User: The target is a TerB family tellurite resistance protein from Gammaproteobacteria, possibly a single domain: MTRSHEISQVPSHVKMIMASISSYAKDGKYSVAELERIITIALEDGEVDADERRVLQTILEKASNVPFDDEVKPYITALSKLYL
The starting binder is an antibody Fv: VH: EVQLVESGGGLVQPGGSLRLSCVASGFNFPYYQMNWVRQAPGKGLEWLSYIFTVGFLTYYADSVKGRFTISRDNAKNSMYLQMNSLRAEDTAVYYCVRSRVVYRNGEIAKMFESWGQGTLVTVSS VL: DIVMTQSPLSLPVTPGEPASISCRSSQSLLKNGLNFLDWYLQKPGQSPQLLIYLASNRESGVPDRFSGSGSGTDFTLKISRVEAEDVGVYYCMQSLNGFTFGQGTRLEIK

A model of the two together, with the target as the first chain:
Amino acid sequence: MTRSHEISQVPSHVKMIMASISSYAKDGKYSVAELERIITIALEDGEVDADERRVLQTILEKASNVPFDDEVKPYITALSKLYL
Amino acid sequence: EVQLVESGGGLVQPGGSLRLSCVASGFNFPYYQMNWVRQAPGKGLEWLSYIFTVGFLTYYADSVKGRFTISRDNAKNSMYLQMNSLRAEDTAVYYCVRSRVVYRNGEIAKMFESWGQGTLVTVSS
Amino acid sequence: DIVMTQSPLSLPVTPGEPASISCRSSQSLLKNGLNFLDWYLQKPGQSPQLLIYLASNRESGVPDRFSGSGSGTDFTLKISRVEAEDVGVYYCMQSLNGFTFGQGTRLEIK
């Protein structure tokens, strides 16, 4: 059981998960704008820590399994190369 | 000790072209969204363009859309502004600007945290 | 298009006295409890610098004599005790839809 004052702050990787779920629930896939939003949250403090990297890897893997948006795929590749 | 150094300004005739450069140091440039902002002599500030971290996503003010192109080269820690079809009203000091992002209440807010010293572009016949 | 209007445009102040600058937007800048309004200072011969973000949050390194307040369409930057180093042009900027600066308020020592 986690101490309550430690739970009061939401880590960036949790914010990324929440944003990812909200985006997926709207239309079942990710747009470039939604990926931009998730990355922006990860980079809020100018760093990508291990938790954020792990969450980002999972999100980009899920996004790359949706084959229908030609714009998204090169974007996913560029993001993976830069941050992963 | 964030540093943003613009270059490439100068005198150009109307209808001409010019390419501005911004070299960044003191921070992890590929992790930051970047902007160009200009200020005509004796006038206020005007935001022109924004580029996302991977250079794929760009946005422009209506005043420059179609004439200016923002780009970046993350391997060189550099950002560029290609300016075509220049007009007298494009005469200004051009600033390279690093965004800071705050995520709060489910919203992303962007503000202009760090500014270069600027480079002067004069468009005159 | 969001229009940003500042007043006064020129503000002569005696050192040690307070100063107040108004910024009004043509549309509300309030969304989900946040006001998308920042304040910048451009000192003579210098590039602009961020003072206040999201209406009332002081940027790191900015003296606490600077404060921002307001909500929706009306915002105020206050300097509780003006110092000579505060001379310059103050700009508000909305960041809700794109980025639009006010026309600036020139603060001068009289």
How does it sit?

Expert: It rests on its heavy-chain loops. H: and L: mark the antibody chains, each numbered sequentially, and target residues have no prefix. CDR-H1 lies against the target's G46–V48 loop and Y83, CDR-H2 meets helical residues around E36 and Y75, and CDR-H3 runs along R37 to E44. All structures and outcomes here are computed predictions, judged at the interface rather than measured.

User: What happens with H:T53P and H:Y103F?

Expert: H:T53 hydrogen-bonds to Y83, while H:Y103 packs against K15 and I41 and makes a backbone hydrogen bond to E44. The modelled interface deteriorates sharply. No reliable pose emerges, so the cause is uncertain, though proline may distort CDR-H2.

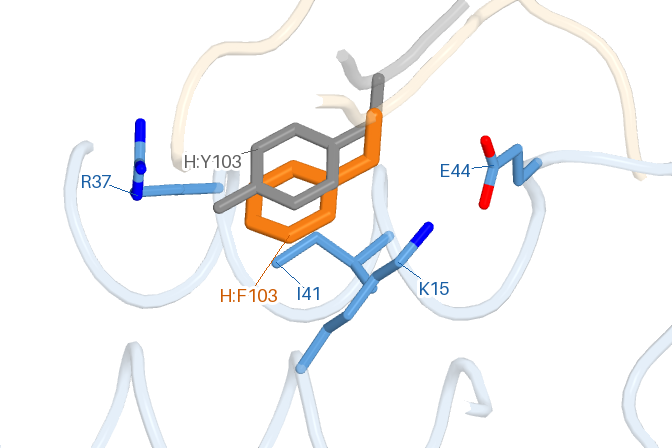
H:Y103F near K15, R37, I41 and E44, with the old side chain gray, the new orange and target residues blue. Each close-up shows one of several predicted models, with close polar atoms joined by dashes; the description keeps to bonds found in a majority of the models.

User: And H:T53W with H:Y59R?

Expert: H:T53 bonds to Y83, and H:Y59 only grazes E36. Computed binding is about level, so the starting design stays. Tryptophan packs against E36, I39 and L43, perhaps offsetting the lost hydrogen bond, while arginine finds no steady partner.

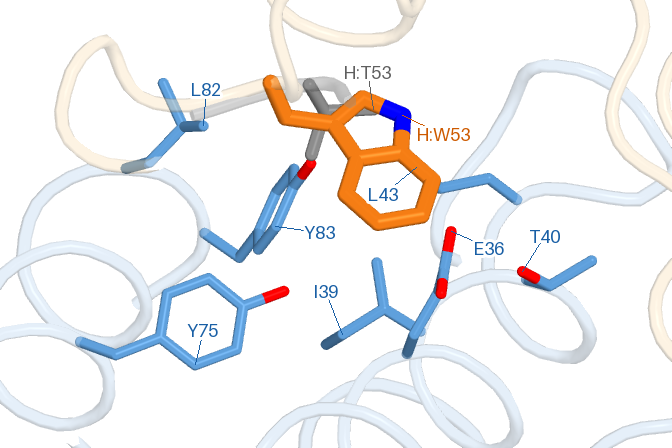
H:T53W near E36, I39, L43 and Y83.

User: What about H:Y32H with H:T53P?

Expert: H:Y32 rests on G46, and H:T53 bonds to Y83. This variant is a poorer predicted binder, with no trustworthy pose. Both proline variants fare badly, which casts suspicion on that replacement without isolating it.

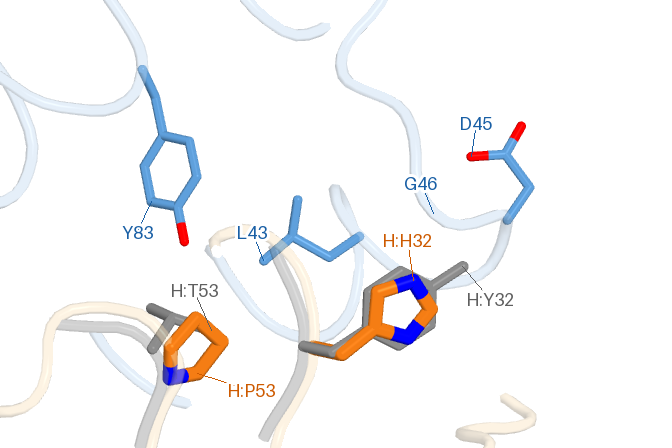
H:Y32H and H:T53P near L43, G46 and Y83.

User: How do H:P30R and H:Y50D fare?

Expert: H:P30 touches L82 and bonds through its backbone to Y83, while H:Y50 hydrogen-bonds to E36. Computed binding hardly moves, and neither replacement is kept. Arginine preserves those contacts and adds a hydrogen bond to the L82 backbone, possibly balancing aspartate's loss of E36.

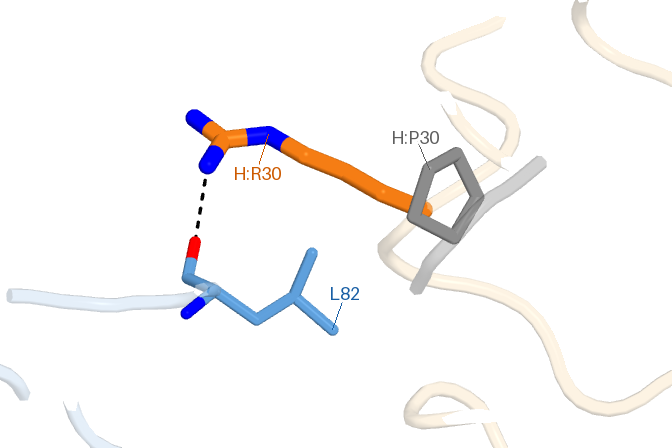
H:P30R beside L82.

User: Suppose H:Y31F is paired with H:Y103L?

Expert: H:Y31 nestles against L43, E47, V48 and Y83, and H:Y103 meets K15, I41 and E44. Computed binding goes down steeply. Both replacements remove a hydroxyl, but without a dependable pose the reason remains unclear.

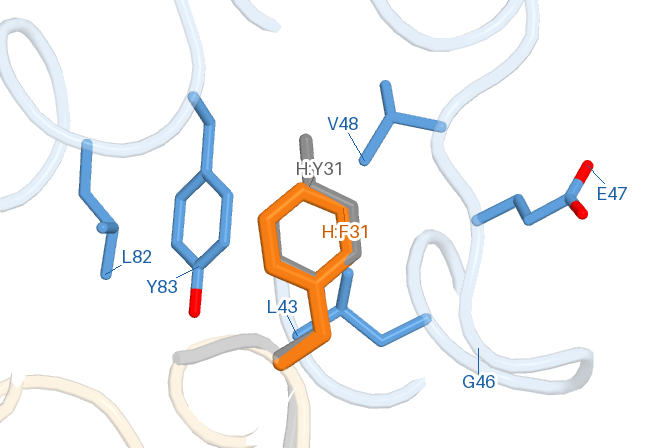
H:Y31F near L43, E47, V48 and Y83.

User: What do H:Y103R and H:I108M do?

Expert: H:Y103 contacts K15, I41 and E44, and H:I108 lies against R37 and T40. The modelled interface deteriorates. The binder cannot be placed confidently, though arginine might be repelled by the positive K15 and R37.

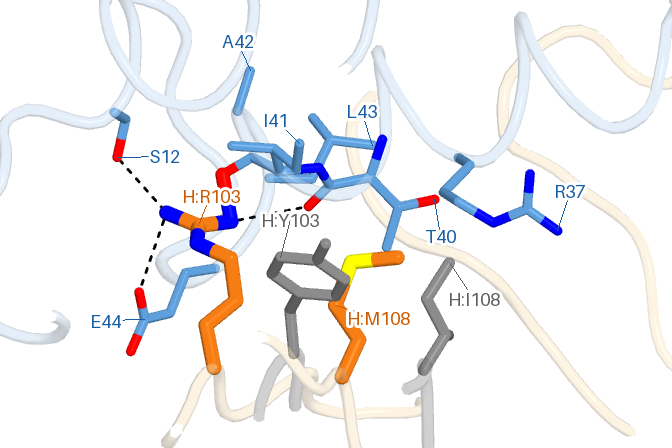
H:Y103R and H:I108M near R37, T40, I41 and E44.

User: And H:F52W with H:L57G?

Expert: H:F52 packs against E36, I39 and Y75, and H:L57 against E36. The result is a poorer predicted binder. Its pose is uncertain; tryptophan could crowd the site, or glycine could loosen the loop.

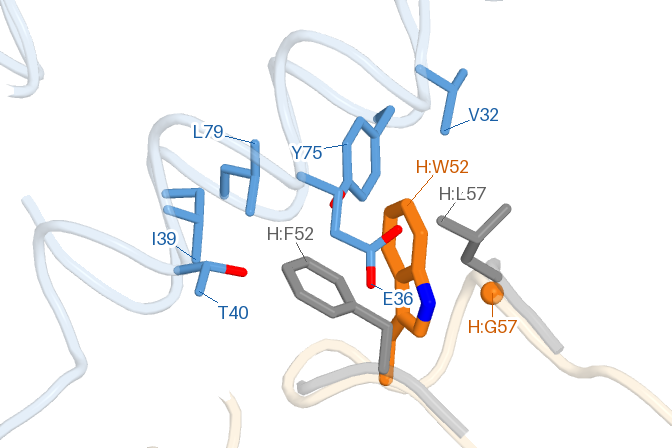
H:F52W and H:L57G near E36, I39 and Y75.

User: What comes of H:P30W and H:V54L?

Expert: H:P30 meets L82 and Y83, while H:V54 sits on a hydrophobic patch of Y75, A78 and L79. The modelled interface deteriorates badly. Both side chains grow, so crowding is plausible, but there is no reliable pose to confirm it.

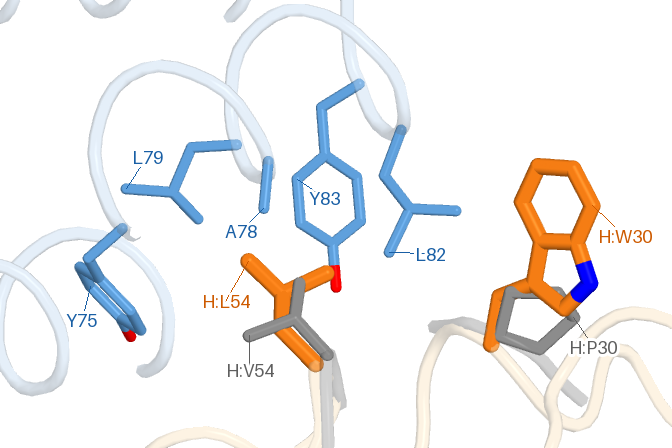
H:P30W and H:V54L near Y75, A78, L79, L82 and Y83.

User: How about H:Y32K with H:F56M?

Expert: H:Y32 touches G46, and H:F56 touches Y75. Computed binding goes up, making this the best design so far. Methionine reaches P74 as well as Y75, while lysine has no steady contact. H:Y31 also picks up L82 as H:P30 loses its contacts. Flexible methionine may fit the helix surface better, though its contribution is not isolated.

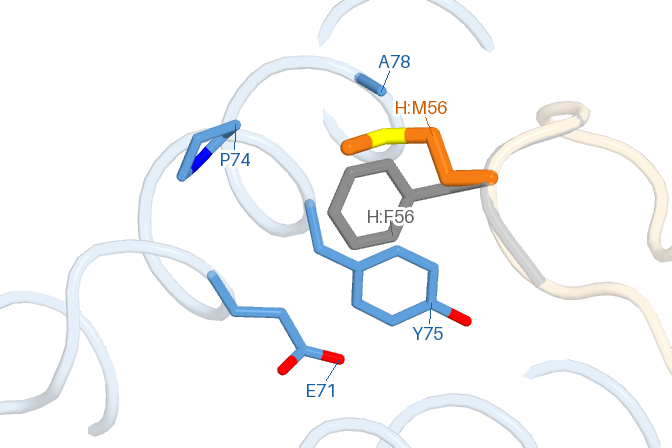
H:F56M near P74 and Y75.

User: On that design, what about H:F52N and H:Y103N?

Expert: H:F52 covers E36, I39 and Y75, and H:Y103 contacts K15, I41 and E44. The modelled interface improves, and both replacements carry forward. H:N52 hydrogen-bonds to E36, as H:Q33 now does, while H:Y50 and H:K110 lose their bonds to it. H:N103 keeps only the backbone bond to E44. Neither ring is essential, and a small hydrogen-bond donor may suit the acidic E36.

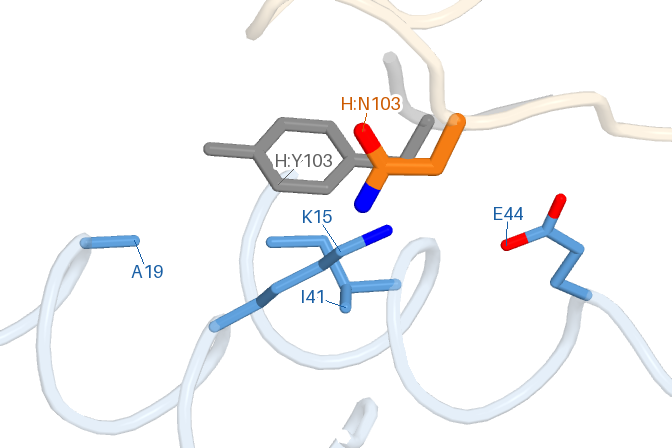
H:Y103N near K15, I41 and E44.

User: What happens with H:Y31P and H:Y50W?

Expert: H:Y31 now spans L43, G46, E47, V48, L82 and Y83, whereas H:Y50 just brushes E36. Computed binding goes down. Proline retains only L82, and tryptophan still scarcely reaches E36, so losing the broad tyrosine contact is the likely cost.

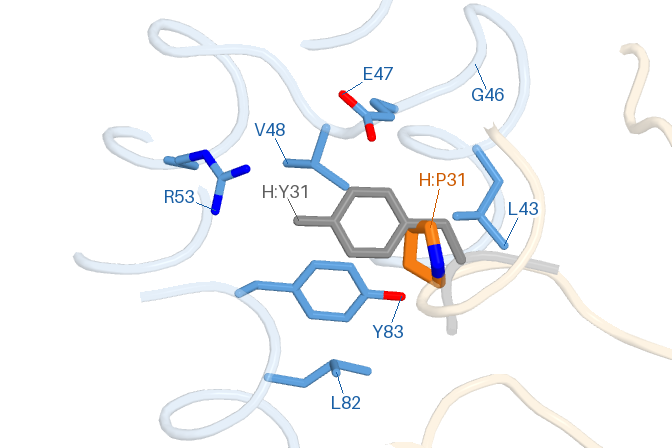
H:Y31P near L43, the G46–V48 loop, L82 and Y83.

User: And H:K32F with H:V101I?

Expert: H:K32 hardly reaches G46, and H:V101 packs against T40 and E44. This is a better predicted binder and becomes the best design so far. Phenylalanine restores packing on G46, and isoleucine extends to L43. Either could help, since glycine leaves room for a ring and leucine offers a nonpolar partner.

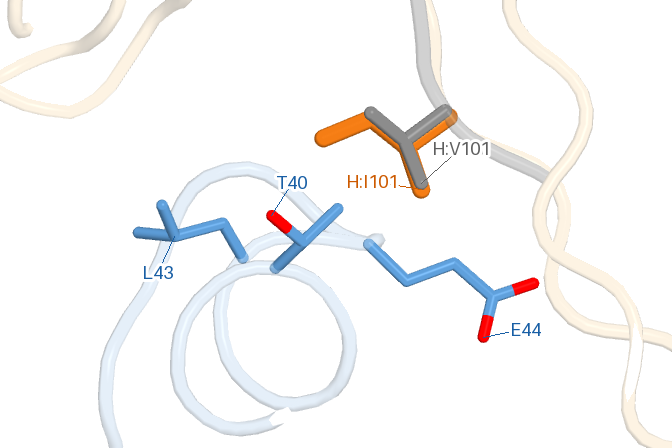
H:V101I near T40, L43 and E44.

User: What do H:F32P and H:I108L do there?

Expert: H:F32 rests on G46, and H:I108 on R37 and T40. Computed binding goes down by a wide margin. Leucine adds I41, but proline and H:Y31 both lose G46, and H:N103 loses its backbone bond to E44. Proline may reshape CDR-H1.

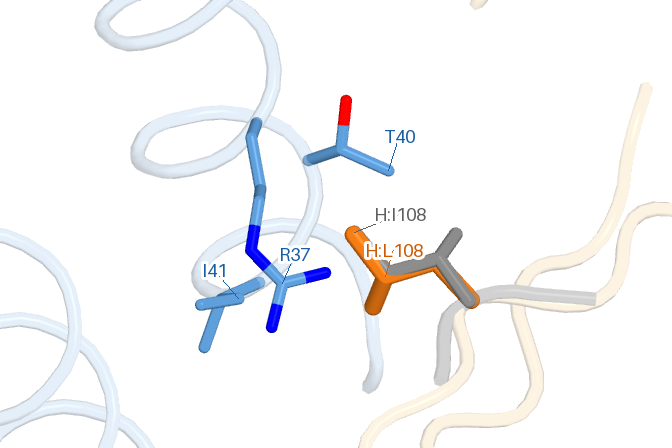
H:I108L near R37, T40 and I41.

User: How do H:F32Y and H:T53N fare?

Expert: H:F32 touches G46, and H:T53 bonds to Y83. The modelled interface deteriorates greatly. Both contacts survive and asparagine adds L43, although H:Y31 loses L82 and H:I101 loses L43. With hydrogen bonds gained elsewhere too, the contacts do not explain so large a drop.

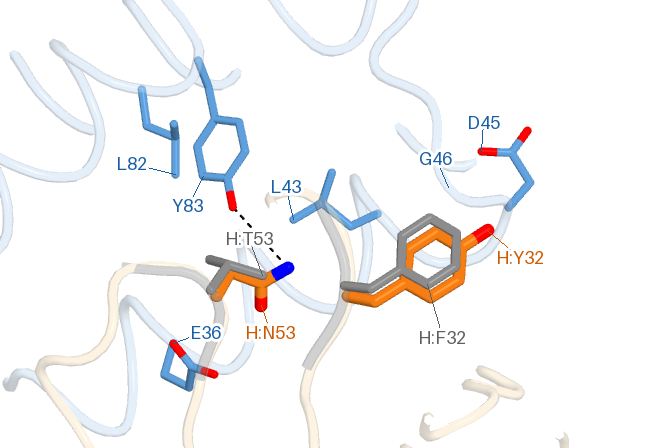
H:F32Y and H:T53N near L43, G46 and Y83.

User: What about H:N103D with H:I108M?

Expert: H:N103 makes its backbone bond to E44, and H:I108 lies against R37 and T40. The variant is a poorer predicted binder. Aspartate gains salt bridges to K15 and R37, and methionine keeps the old contacts. However, H:Y31 loses L82, H:V54 loses L79 and H:Q33 loses its E36 bond, which may outweigh the new charge pairing.

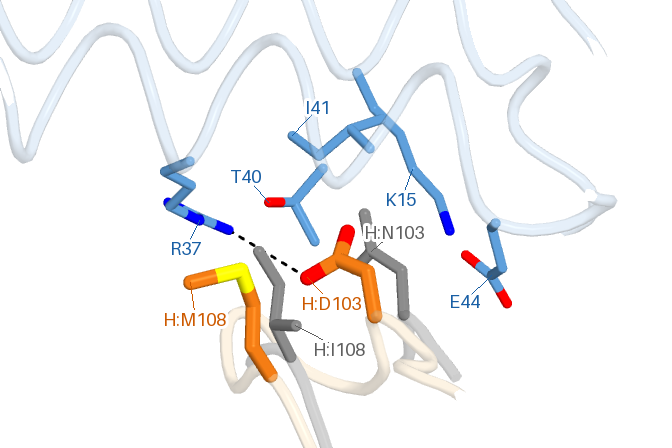
H:N103D and H:I108M near K15, R37, T40 and E44.

User: And H:Y31I with H:I101G?

Expert: H:Y31 stretches from L43 and the G46–V48 loop to L82 and Y83, while H:I101 covers T40, L43 and E44. Computed binding goes down sharply. No credible pose emerges, perhaps because both replacements remove bulk from around L43.

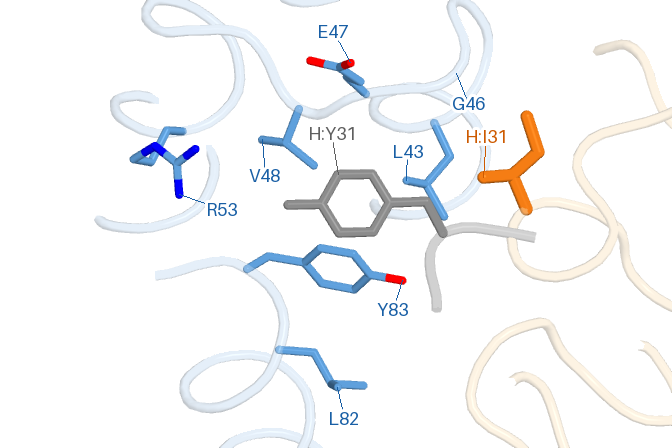
H:Y31I near L43, the G46–V48 loop, L82 and Y83.

User: Which design is best overall?

Expert: The one carrying H:Y32F, H:F52N, H:F56M, H:V101I and H:Y103N relative to the start: VH: EVQLVESGGGLVQPGGSLRLSCVASGFNFPYFQMNWVRQAPGKGLEWLSYINTVGMLTYYADSVKGRFTISRDNAKNSMYLQMNSLRAEDTAVYYCVRSRIVNRNGEIAKMFESWGQGTLVTVSS VL: DIVMTQSPLSLPVTPGEPASISCRSSQSLLKNGLNFLDWYLQKPGQSPQLLIYLASNRESGVPDRFSGSGSGTDFTLKISRVEAEDVGVYYCMQSLNGFTFGQGTRLEIK
It is a far better predicted binder, though confidence in its interface is only moderate.

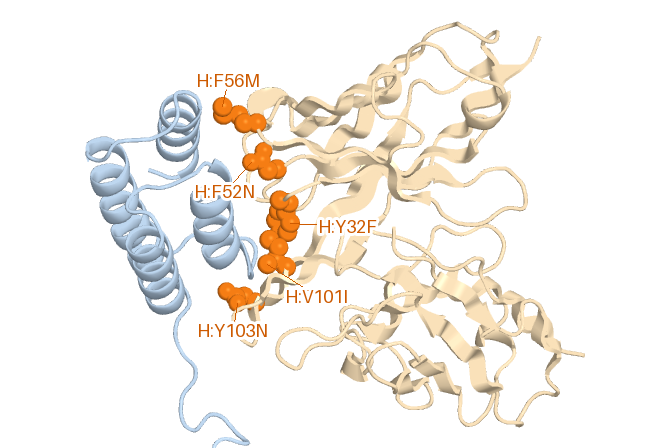
The whole final complex, with the target pale blue, the binder pale orange and changed side chains as orange spheres.

User: What does this target want from a binder?

Expert: The predictions favor tyrosine at H:31, bridging L43, the G46–V48 loop, L82 and Y83, with H:F32 against G46. Nonpolar side chains suit the helix surfaces: H:V54 and H:M56 around Y75, H:I101 on T40 and L43, and H:I108 along R37 and T40. Neutral polar groups supply hydrogen bonds, from H:Q33 and H:N52 to E36 and from H:T53 to Y83. Small, neutral H:N103 suffices where the backbone bonds to E44.

The predictions disfavor replacing H:Y31, proline at H:31, H:32 or H:53, glycine at H:57 or H:101, and charge at H:103. Replacements always come in pairs here, so each preference is an inference, and extra contacts alone do not guarantee better computed binding.